# Shaping a minibinder for the minor curlin subunit

How can a small protein hold on to a surface made largely of β-strands? Nonpolar side chains must be covered without crowding, and polar groups that give up water need new partners. This is the problem that the minor curlin subunit of Escherichia coli O157:H7 poses for a 77-residue minibinder.

Target sequence: AGYDLANSEYNFAVNELSKSSFNQAAIIGQAGTNNSAQLRQGGSKLLAVVAQEGSSNRAKIDQTGDYNLAYIDQAGSANDASISQGAYGNTAMIIQKGSGNKANITQYGTQKTAIVVQRQSQMAIRVTQR

Starting binder: DKLEKQFEEVIKLFLEAFELYMKKLGLDDIKDDGANAFDEEFFKSKEFKKLSKKDRDKFRKLKSQIDKALLKVFKEN

A model of the two together, with the target as the first chain:
Amino acid sequence: AGYDLANSEYNFAVNELSKSSFNQAAIIGQAGTNNSAQLRQGGSKLLAVVAQEGSSNRAKIDQTGDYNLAYIDQAGSANDASISQGAYGNTAMIIQKGSGNKANITQYGTQKTAIVVQRQSQMAIRVTQR
Amino acid sequence: DKLEKQFEEVIKLFLEAFELYMKKLGLDDIKDDGANAFDEEFFKSKEFKKLSKKDRDKFRKLKSQIDKALLKVFKEN
């Protein structure tokens, strides 16, 4: 969470430190126009990174659980990427370099790994790991 | 910074694993698009077991390197 701290914020900050001895980290880098990134993190030791270059790229990362890592790298236009992770120890990466590509990784199980690479255009790939 | 460099190493290793997968197990040159997984299911698969010992060792080495790089990301930050 990215809330500002008030006086009850002291108690909130202490609770967050106690719950996530190693934090939720989210890094978003955007260059170009109309790129969109949506990140949700619920848990501890979660890392999400989105890098978008170009136009109208859309990225969505939804992480729950612990020790999950998600990376979306979009360079082009109108690419759509979604990562959803639960449980723990999961790693997902989506790399899209063309236009109009769609990719979705969903990881329900534990210690799953998946990478999707789309260098062409108008390609759709969906990975589901249980 | 430190986290950025550690994360870049994870990305590099996953891309190396992806390229090896496409070279040994994927379609030849359909523009290098594809997906792969390096979980227990992959290492138990018929496709993996049909690889030469040299190639199986390469995949296992890459998996070990990836695991160590991930540990650095989560342990050191």

All structures and outcomes here are computed, so experiments could tell a different story. Each round makes changes in the parent, meaning the best binder so far.

## Round 1

What does Gly34Met do in the binder's strand?

Result: It probably comes out behind in the prediction, and the parent stays. Gly34 forms a backbone hydrogen bond with target Val117, whereas methionine lacks that bond and only grazes target Ile115, Val116 and Val117. A side chain here may keep the strands from pairing closely.

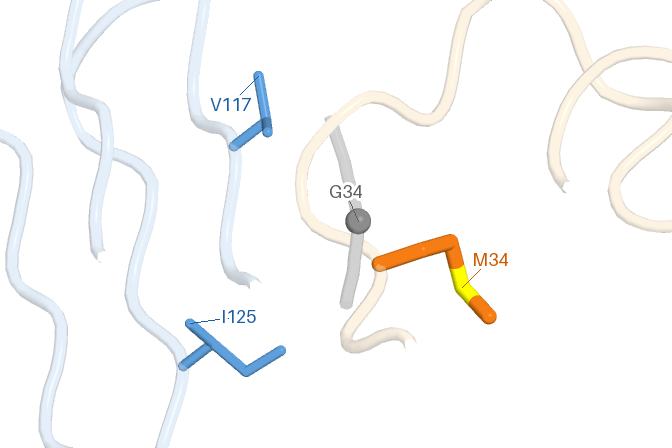
Gly34Met near target Val117 and Ile125, with the old side chain gray, the new one orange and target residues blue. These views use one predicted model apiece and draw its polar contacts as dashes; the text goes by what most predictions agree on, which may be fewer bonds.

## Round 2

How does the loop change Lys31Gln fare with Ala37Tyr and Phe38His in the strand?

Result: The set is a predicted loss and is dropped. Residue 31 moves from target Gln120 to a hydrogen bond with Arg119. The tyrosine meets target Ile115, while the histidine touches Thr113 without the former backbone bond. The whole binder shifts, so the cost cannot be assigned to one change.

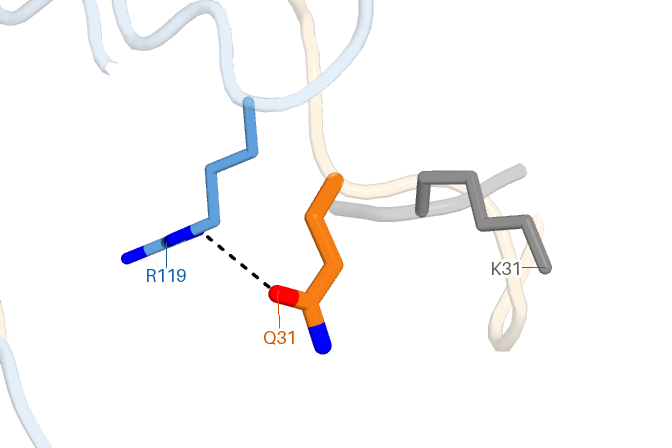
Lys31Gln beside target Arg119, with the old binder laid onto the new pose.

## Round 3

What follows from Phe74Gln and Glu76Tyr in the binder's fourth helix?

Result: A large predicted loss follows, and neither is kept. Phe74 lies against target Phe22, Lys45, Tyr67 and Leu69, while Glu76 has no steady partner. The variant cannot be placed reliably on the target. Removing the ring from that largely nonpolar patch is the likelier cause, though it is not tested alone.

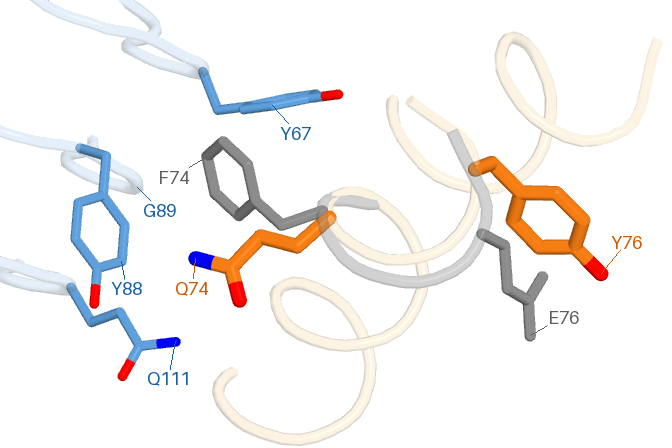
Phe74Gln and Glu76Tyr with target Tyr67, Tyr88, Gly89 and Gln111, the old binder overlaid on the new pose.

## Round 4

What if Phe7Leu in the first helix joins Asp33Asn in the loop and Leu70Ile in the fourth helix?

Result: The prediction is about level, so the parent stays. Leucine keeps target Leu47 and reaches Val14, but leaves Val49, Leu69 and Tyr71. Asparagine preserves the hydrogen bonds to target Arg119 and Gln120, suggesting that they need no negative charge. Isoleucine rests against target Thr91.

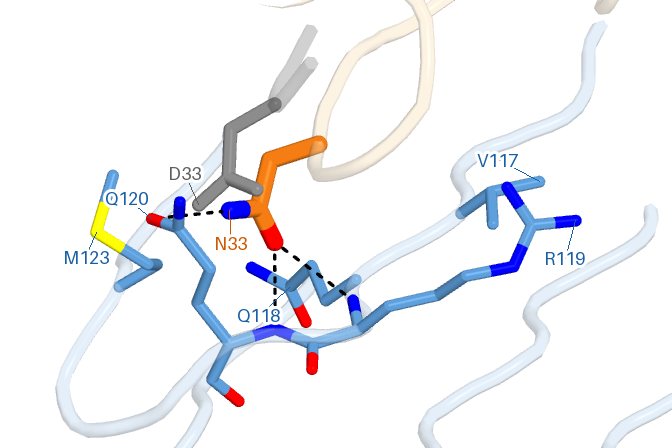
Asp33Asn among target Gln118, Arg119, Gln120 and Met123.

## Round 5

Does Asn77Tyr, at the binder's C-terminus, make a difference?

Result: The variant roughly ties in the prediction and is not kept. Tyrosine gives up the asparagine's contact with target Phe22, while binder Glu76 gains a salt bridge to target Lys45. These may offset each other, or both may matter little.

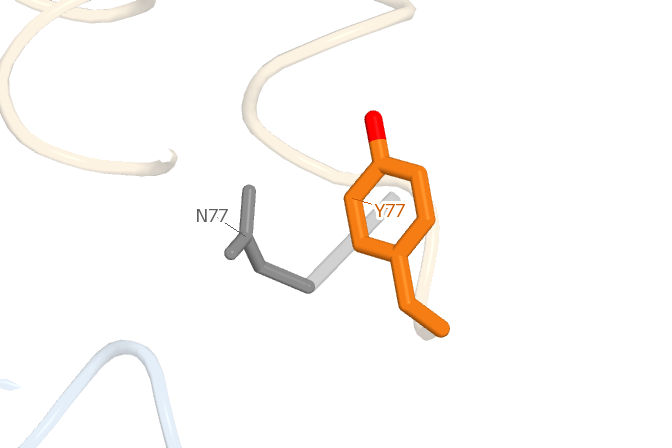
Asn77Tyr, with the old binder laid onto the new pose and no target residue near enough to draw.

## Round 6

How does Phe7Leu do alongside Asn36Ile in the strand and Phe42Pro in the second helix?

Result: This combination comes out behind in the prediction and is set aside. Leu7 retains only target Leu47, Ile36 keeps the backbone pairing with target Ile115, and binder Phe38 loses its bond to target Thr113. Residue 42 has no steady target contact in either form, but proline lacks an amide hydrogen and could unsettle its helix.

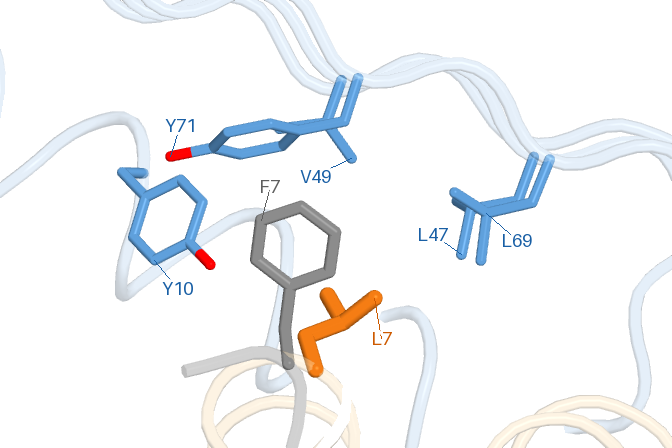
Phe7Leu with target Tyr10, Leu47, Val49, Leu69 and Tyr71.

## Round 7

What happens with Phe7Thr and Lys31Gln?

Result: The prediction is essentially unchanged, and the parent remains. Threonine only brushes target Leu47 and Val49, and glutamine stays against target Gln120 as lysine does. The ring at position 7 seems dispensable despite its broad contact, although a new hydrogen bond from binder Glu4 to target Tyr10 may compensate.

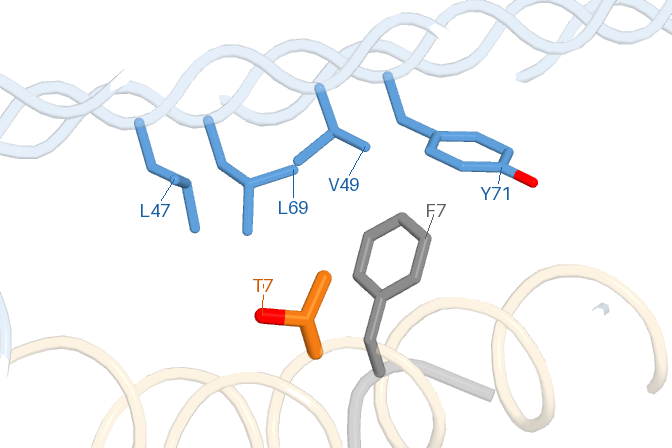
Phe7Thr near target Leu47, Val49, Leu69 and Tyr71.

## Round 8

What does Asn36Phe do by itself in the strand?

Result: It brings a large predicted gain and becomes the parent. Backbone pairing with target Ile115 persists, and binder Asp39 gains a hydrogen bond to the backbone of target Thr113. The ring makes no new steady contact, so the contacts hardly explain the size of the gain. Phenylalanine suits β-strands better than asparagine and may steady this one. Isoleucine suits them too, but its companions in round 6 could have masked any benefit.

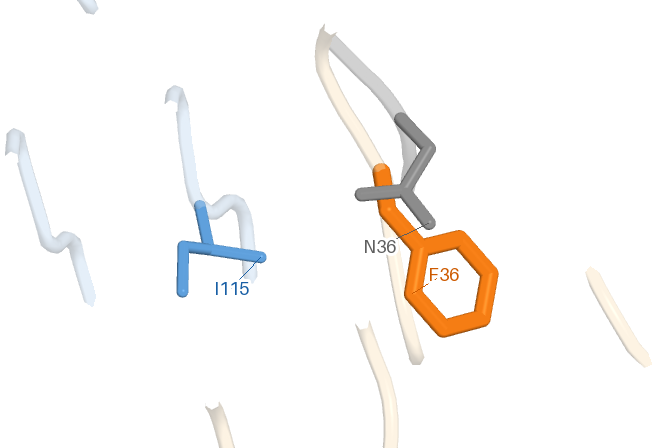
Asn36Phe beside target Ile115.

## Round 9

Where do Leu3Val in the first helix and the loop changes Ile30Ser and Asp33Thr leave the design?

Result: It stays about even in the prediction, and none is kept. Residue 3 remains peripheral, and serine adds a hydrogen bond to target Gln120. Like aspartate, threonine bonds to target Arg119 and Gln120, suggesting that several small polar residues can serve at position 33.

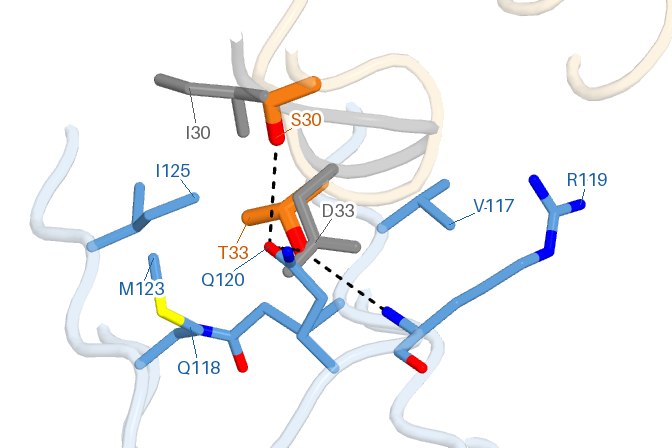
Asp33Thr and Ile30Ser with target Gln118, Arg119, Gln120, Met123 and Ile125.

## Round 10

What comes of Phe18Ile in the first helix with Leu71Tyr in the fourth?

Result: The pair gives a predicted loss, so the parent stays. Isoleucine still touches target Ile115 and Val117, but binder Leu15 leaves target Ile95, and binder Phe38 loses its bond to target Thr113. Neither residue at 71 engages the target steadily. The smaller residue 18 may cover the sheet less well, or tyrosine may disturb the binder's own fold.

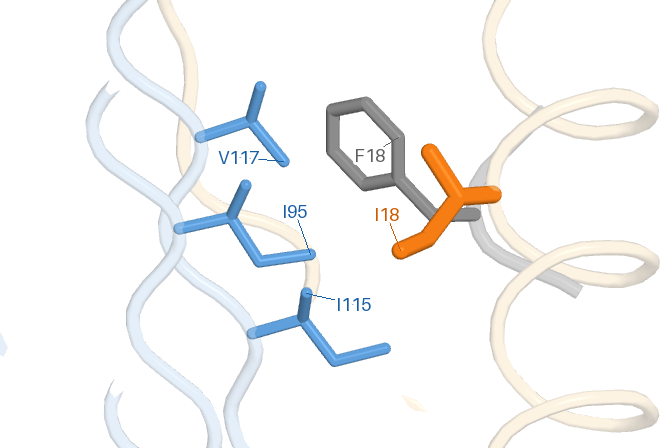
Phe18Ile with target Ile95, Ile115 and Val117.

## Round 11

How does the first helix take Phe7Ile and Ile11Asp?

Result: The variant comes out behind in the prediction and is dropped. Ile11 lies on target Tyr71 and Met93, whereas aspartate leaves Met93 and sits near the like charge of target Asp73. Ile7 keeps target Val49 and Tyr71 but leaves Leu47 and Leu69. Since position 7 tolerates other replacements, the acid on a nonpolar patch is the likelier cause.

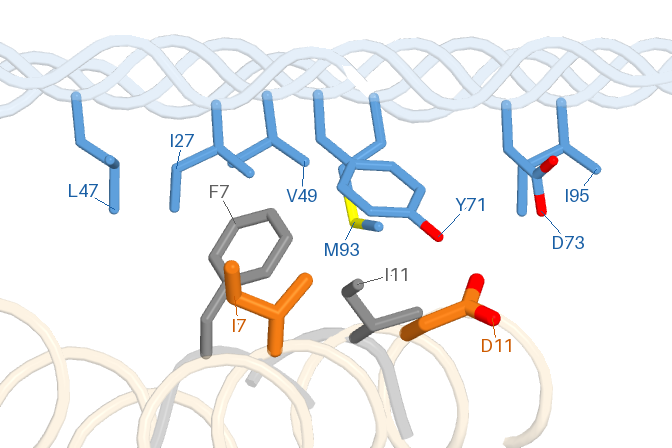
Phe7Ile and Ile11Asp with target Val49, Tyr71, Asp73 and Met93.

## Round 12

What if Phe18Ile and Phe74Gln are combined with Asp39Tyr, just past the strand?

Result: The design comes out far behind in the prediction and is discarded. With no dependable placement, its new contacts cannot be read. In the parent, Asp39 touches target Lys112 and bonds to Thr113 and Gln129, while both rings cover nonpolar surface. Phe74Gln is shared with round 3, which strengthens the suspicion against it without isolating it.

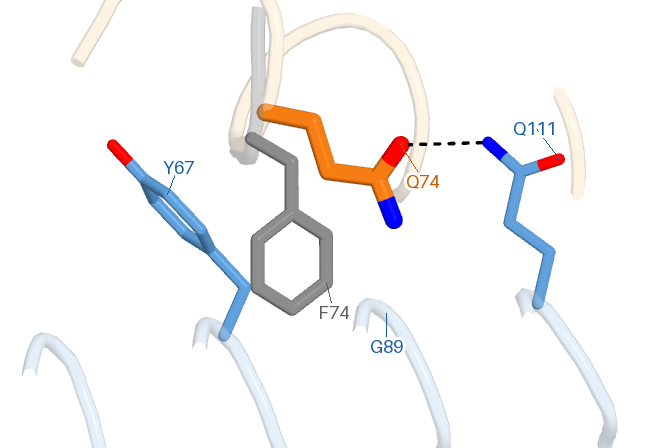
Phe74Gln with target Tyr67, Gly89 and Gln111, the old binder overlaid on the new pose.

## Round 13

What is the effect of Ala35Gly in the strand?

Result: It is a predicted loss, and alanine stays. Both residues only skim target Ile115, Val116, Ile125 and Val127, but with glycine, binder Phe38 and Asp39 lose hydrogen bonds to target Thr113. Added flexibility may loosen the end of the strand.

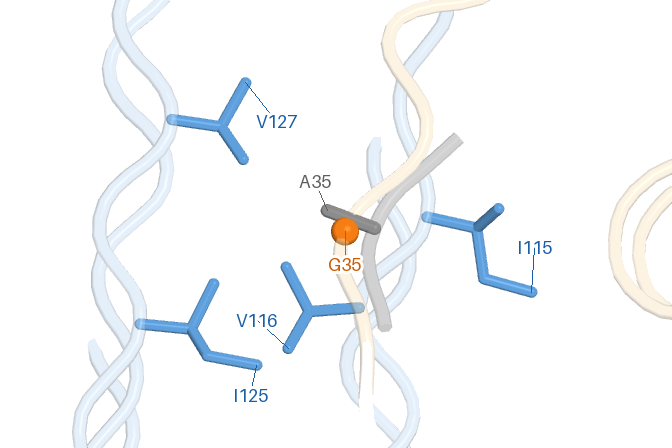
Ala35Gly near target Ile115, Val116, Ile125 and Val127.

## Round 14

How do the helix changes Ile11Val, Phe14Met and Leu70Val fare together?

Result: They come out ahead in the prediction, and all enter the parent. Val11 keeps target Tyr71 and Met93, and Met14 keeps target Thr91, Met93, Thr113 and Ile115. Val70 now rests against target Leu69, while binder Leu15 and Phe36 gain contact with target Met93 and Ile115, respectively. Smaller or more flexible nonpolar side chains may let the helices settle better, but the credit belongs to the set.

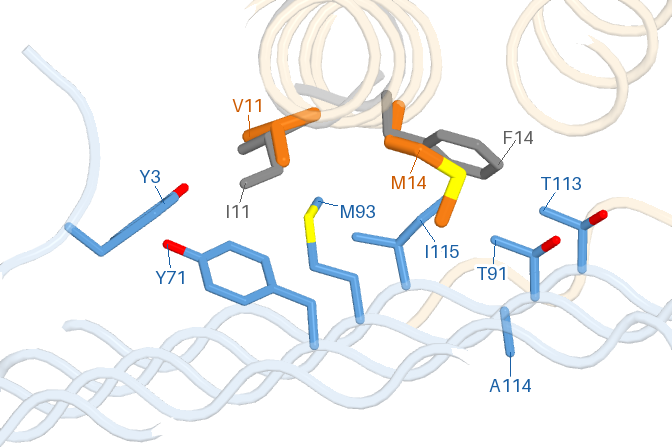
Phe14Met and Ile11Val with target Tyr71, Thr91, Met93, Thr113 and Ile115.

## Round 15

What do Ile30Gly and Asp33Asn in the loop do with Ala37Pro in the strand?

Result: There is no clear predicted gain or loss, so the parent stays. Residue 30 still lacks a steady partner, and asparagine keeps the bonds to the backbone of target Arg119 and Gln120. Proline touches target Gln129 as alanine does, and appears tolerated here although it often disrupts strands.

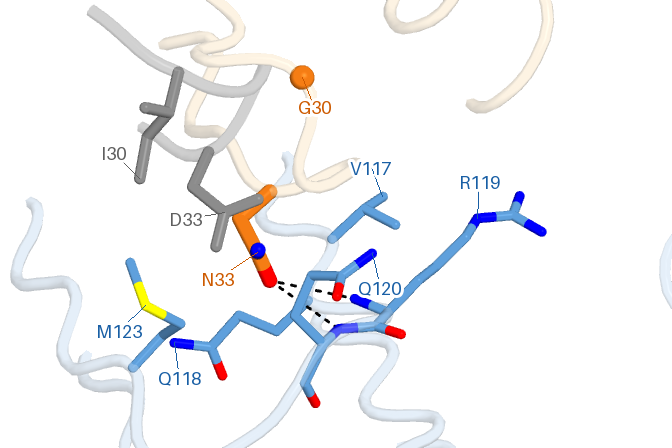
Asp33Asn and Ile30Gly with target Gln118, Arg119, Gln120 and Met123.

## Round 16

Does pairing Phe7Leu with Val73Ile in the fourth helix alter the picture?

Result: The pair is about level in the prediction and is not carried forward. Leucine keeps target Val49 but leaves Tyr71. Isoleucine only grazes target Phe22, Leu47 and Leu69, so its extra carbon apparently buries little more than valine does.

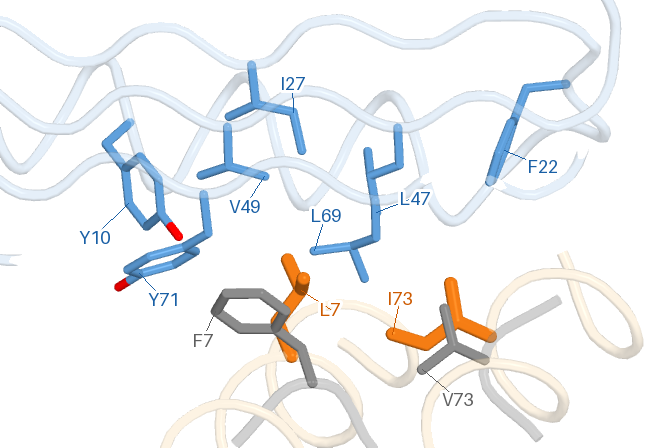
Phe7Leu and Val73Ile with target Phe22, Leu47, Val49, Leu69 and Tyr71.

## Round 17

What happens when the loop receives Asp29Pro and Ile30Gly?

Result: A slight predicted gain makes this the parent. Neither old residue has a steady target contact, but the backbone of Pro29 now bonds to target Arg119, which Gly30 lightly touches. A rigid proline beside a flexible glycine may favor a turn that presents this backbone. Ile30Gly brings no evident gain in round 15, which points tentatively to proline or the pair.

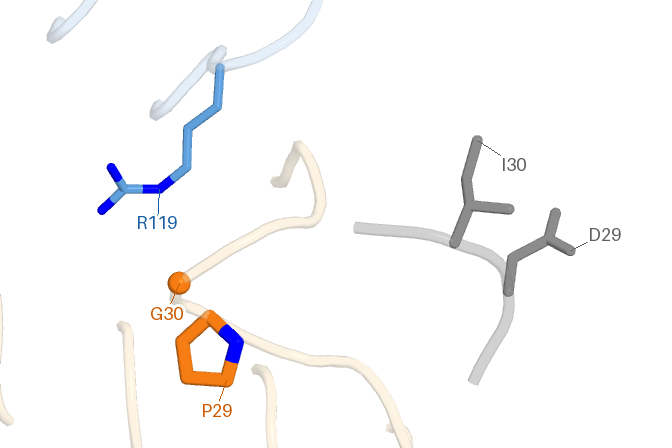
Asp29Pro and Ile30Gly beside target Arg119, with the old binder laid onto the new pose.

## Round 18

How does Met14Leu in the first helix do with Asp33Asn?

Result: The prediction barely moves, and the parent is retained. Leucine covers target Thr91, Met93 and Ile115 as methionine does. Asparagine keeps the bonds to the target's loop backbone and adds contact with Met123. Both appear to be close chemical substitutes.

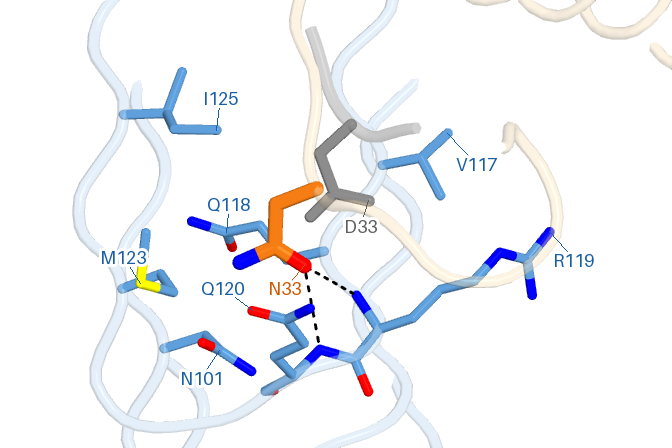
Asp33Asn with target Gln118, Arg119, Gln120 and Met123.

## Round 19

What comes of Phe7Ile together with Pro29Gln?

Result: The outcome is a near tie in the prediction, and neither is adopted. Isoleucine retains target Leu47 and Tyr71 but leaves Tyr10, Val14 and Val49. Glutamine loses the bond to target Arg119, while the backbones of binder Gly30 and Lys31 gain bonds to target Gln120, perhaps in compensation.

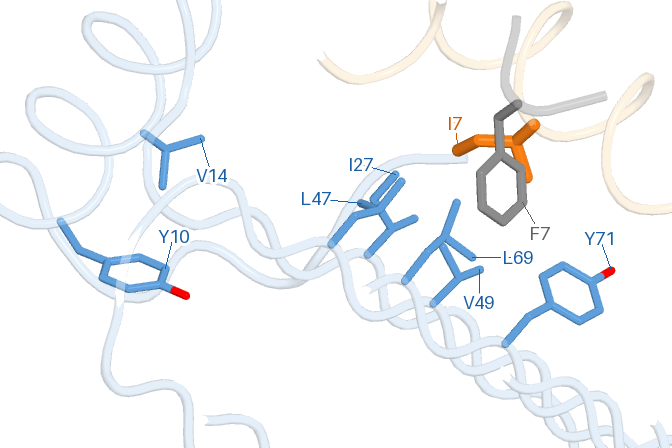
Phe7Ile with target Tyr10, Val14, Leu47, Val49 and Tyr71.

## Which design ranks highest?

The round 17 design comes out far ahead of the start in the prediction. It carries Ile11Val, Phe14Met, Asp29Pro, Ile30Gly, Asn36Phe and Leu70Val.

Final binder: DKLEKQFEEVVKLMLEAFELYMKKLGLDPGKDDGAFAFDEEFFKSKEFKKLSKKDRDKFRKLKSQIDKAVLKVFKEN

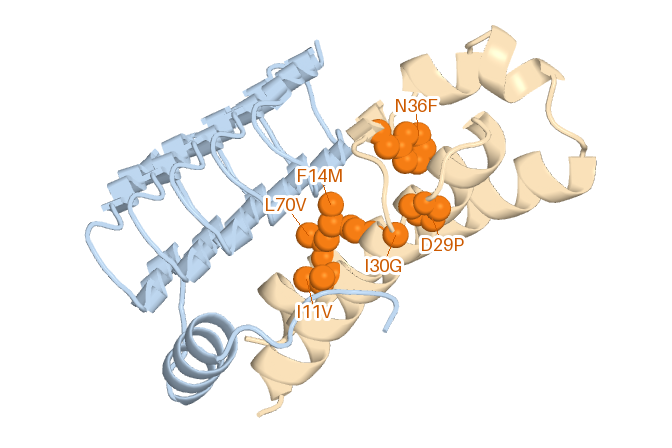
The final complex, with the target pale blue, the binder pale orange and side chains that differ from the start as orange spheres.

## What does this target want from a binder?

The predictions favor a binder strand whose residues 34, 36 and 38 pair with the backbone of target Val117, Ile115 and Thr113. Phenylalanine at 36 has the clearest support. Glycine is probably preferable to methionine at 34, yet next door at 35 alanine is favored over glycine.

Across the target's sheet, they favor nonpolar side chains on the binder's helices. Valines at 11 and 70 suit it in combination with methionine or leucine at 14. Phe18 covers target Ile115 and Val117, and Phe74 appears to anchor the patch around target Phe22, Tyr67 and Leu69. Binder position 7 is permissive despite its broad contacts.

In the binder's loop, aspartate, asparagine or threonine at 33 can bond to target Arg119 and Gln120, and Pro29 with Gly30 offers a slight predicted edge.

The predictions argue against glutamine at 74, an acid at 11 near target Asp73, proline in the second helix, and isoleucine at 18 with tyrosine at 71, although each of these cautions rests on changes made in combination.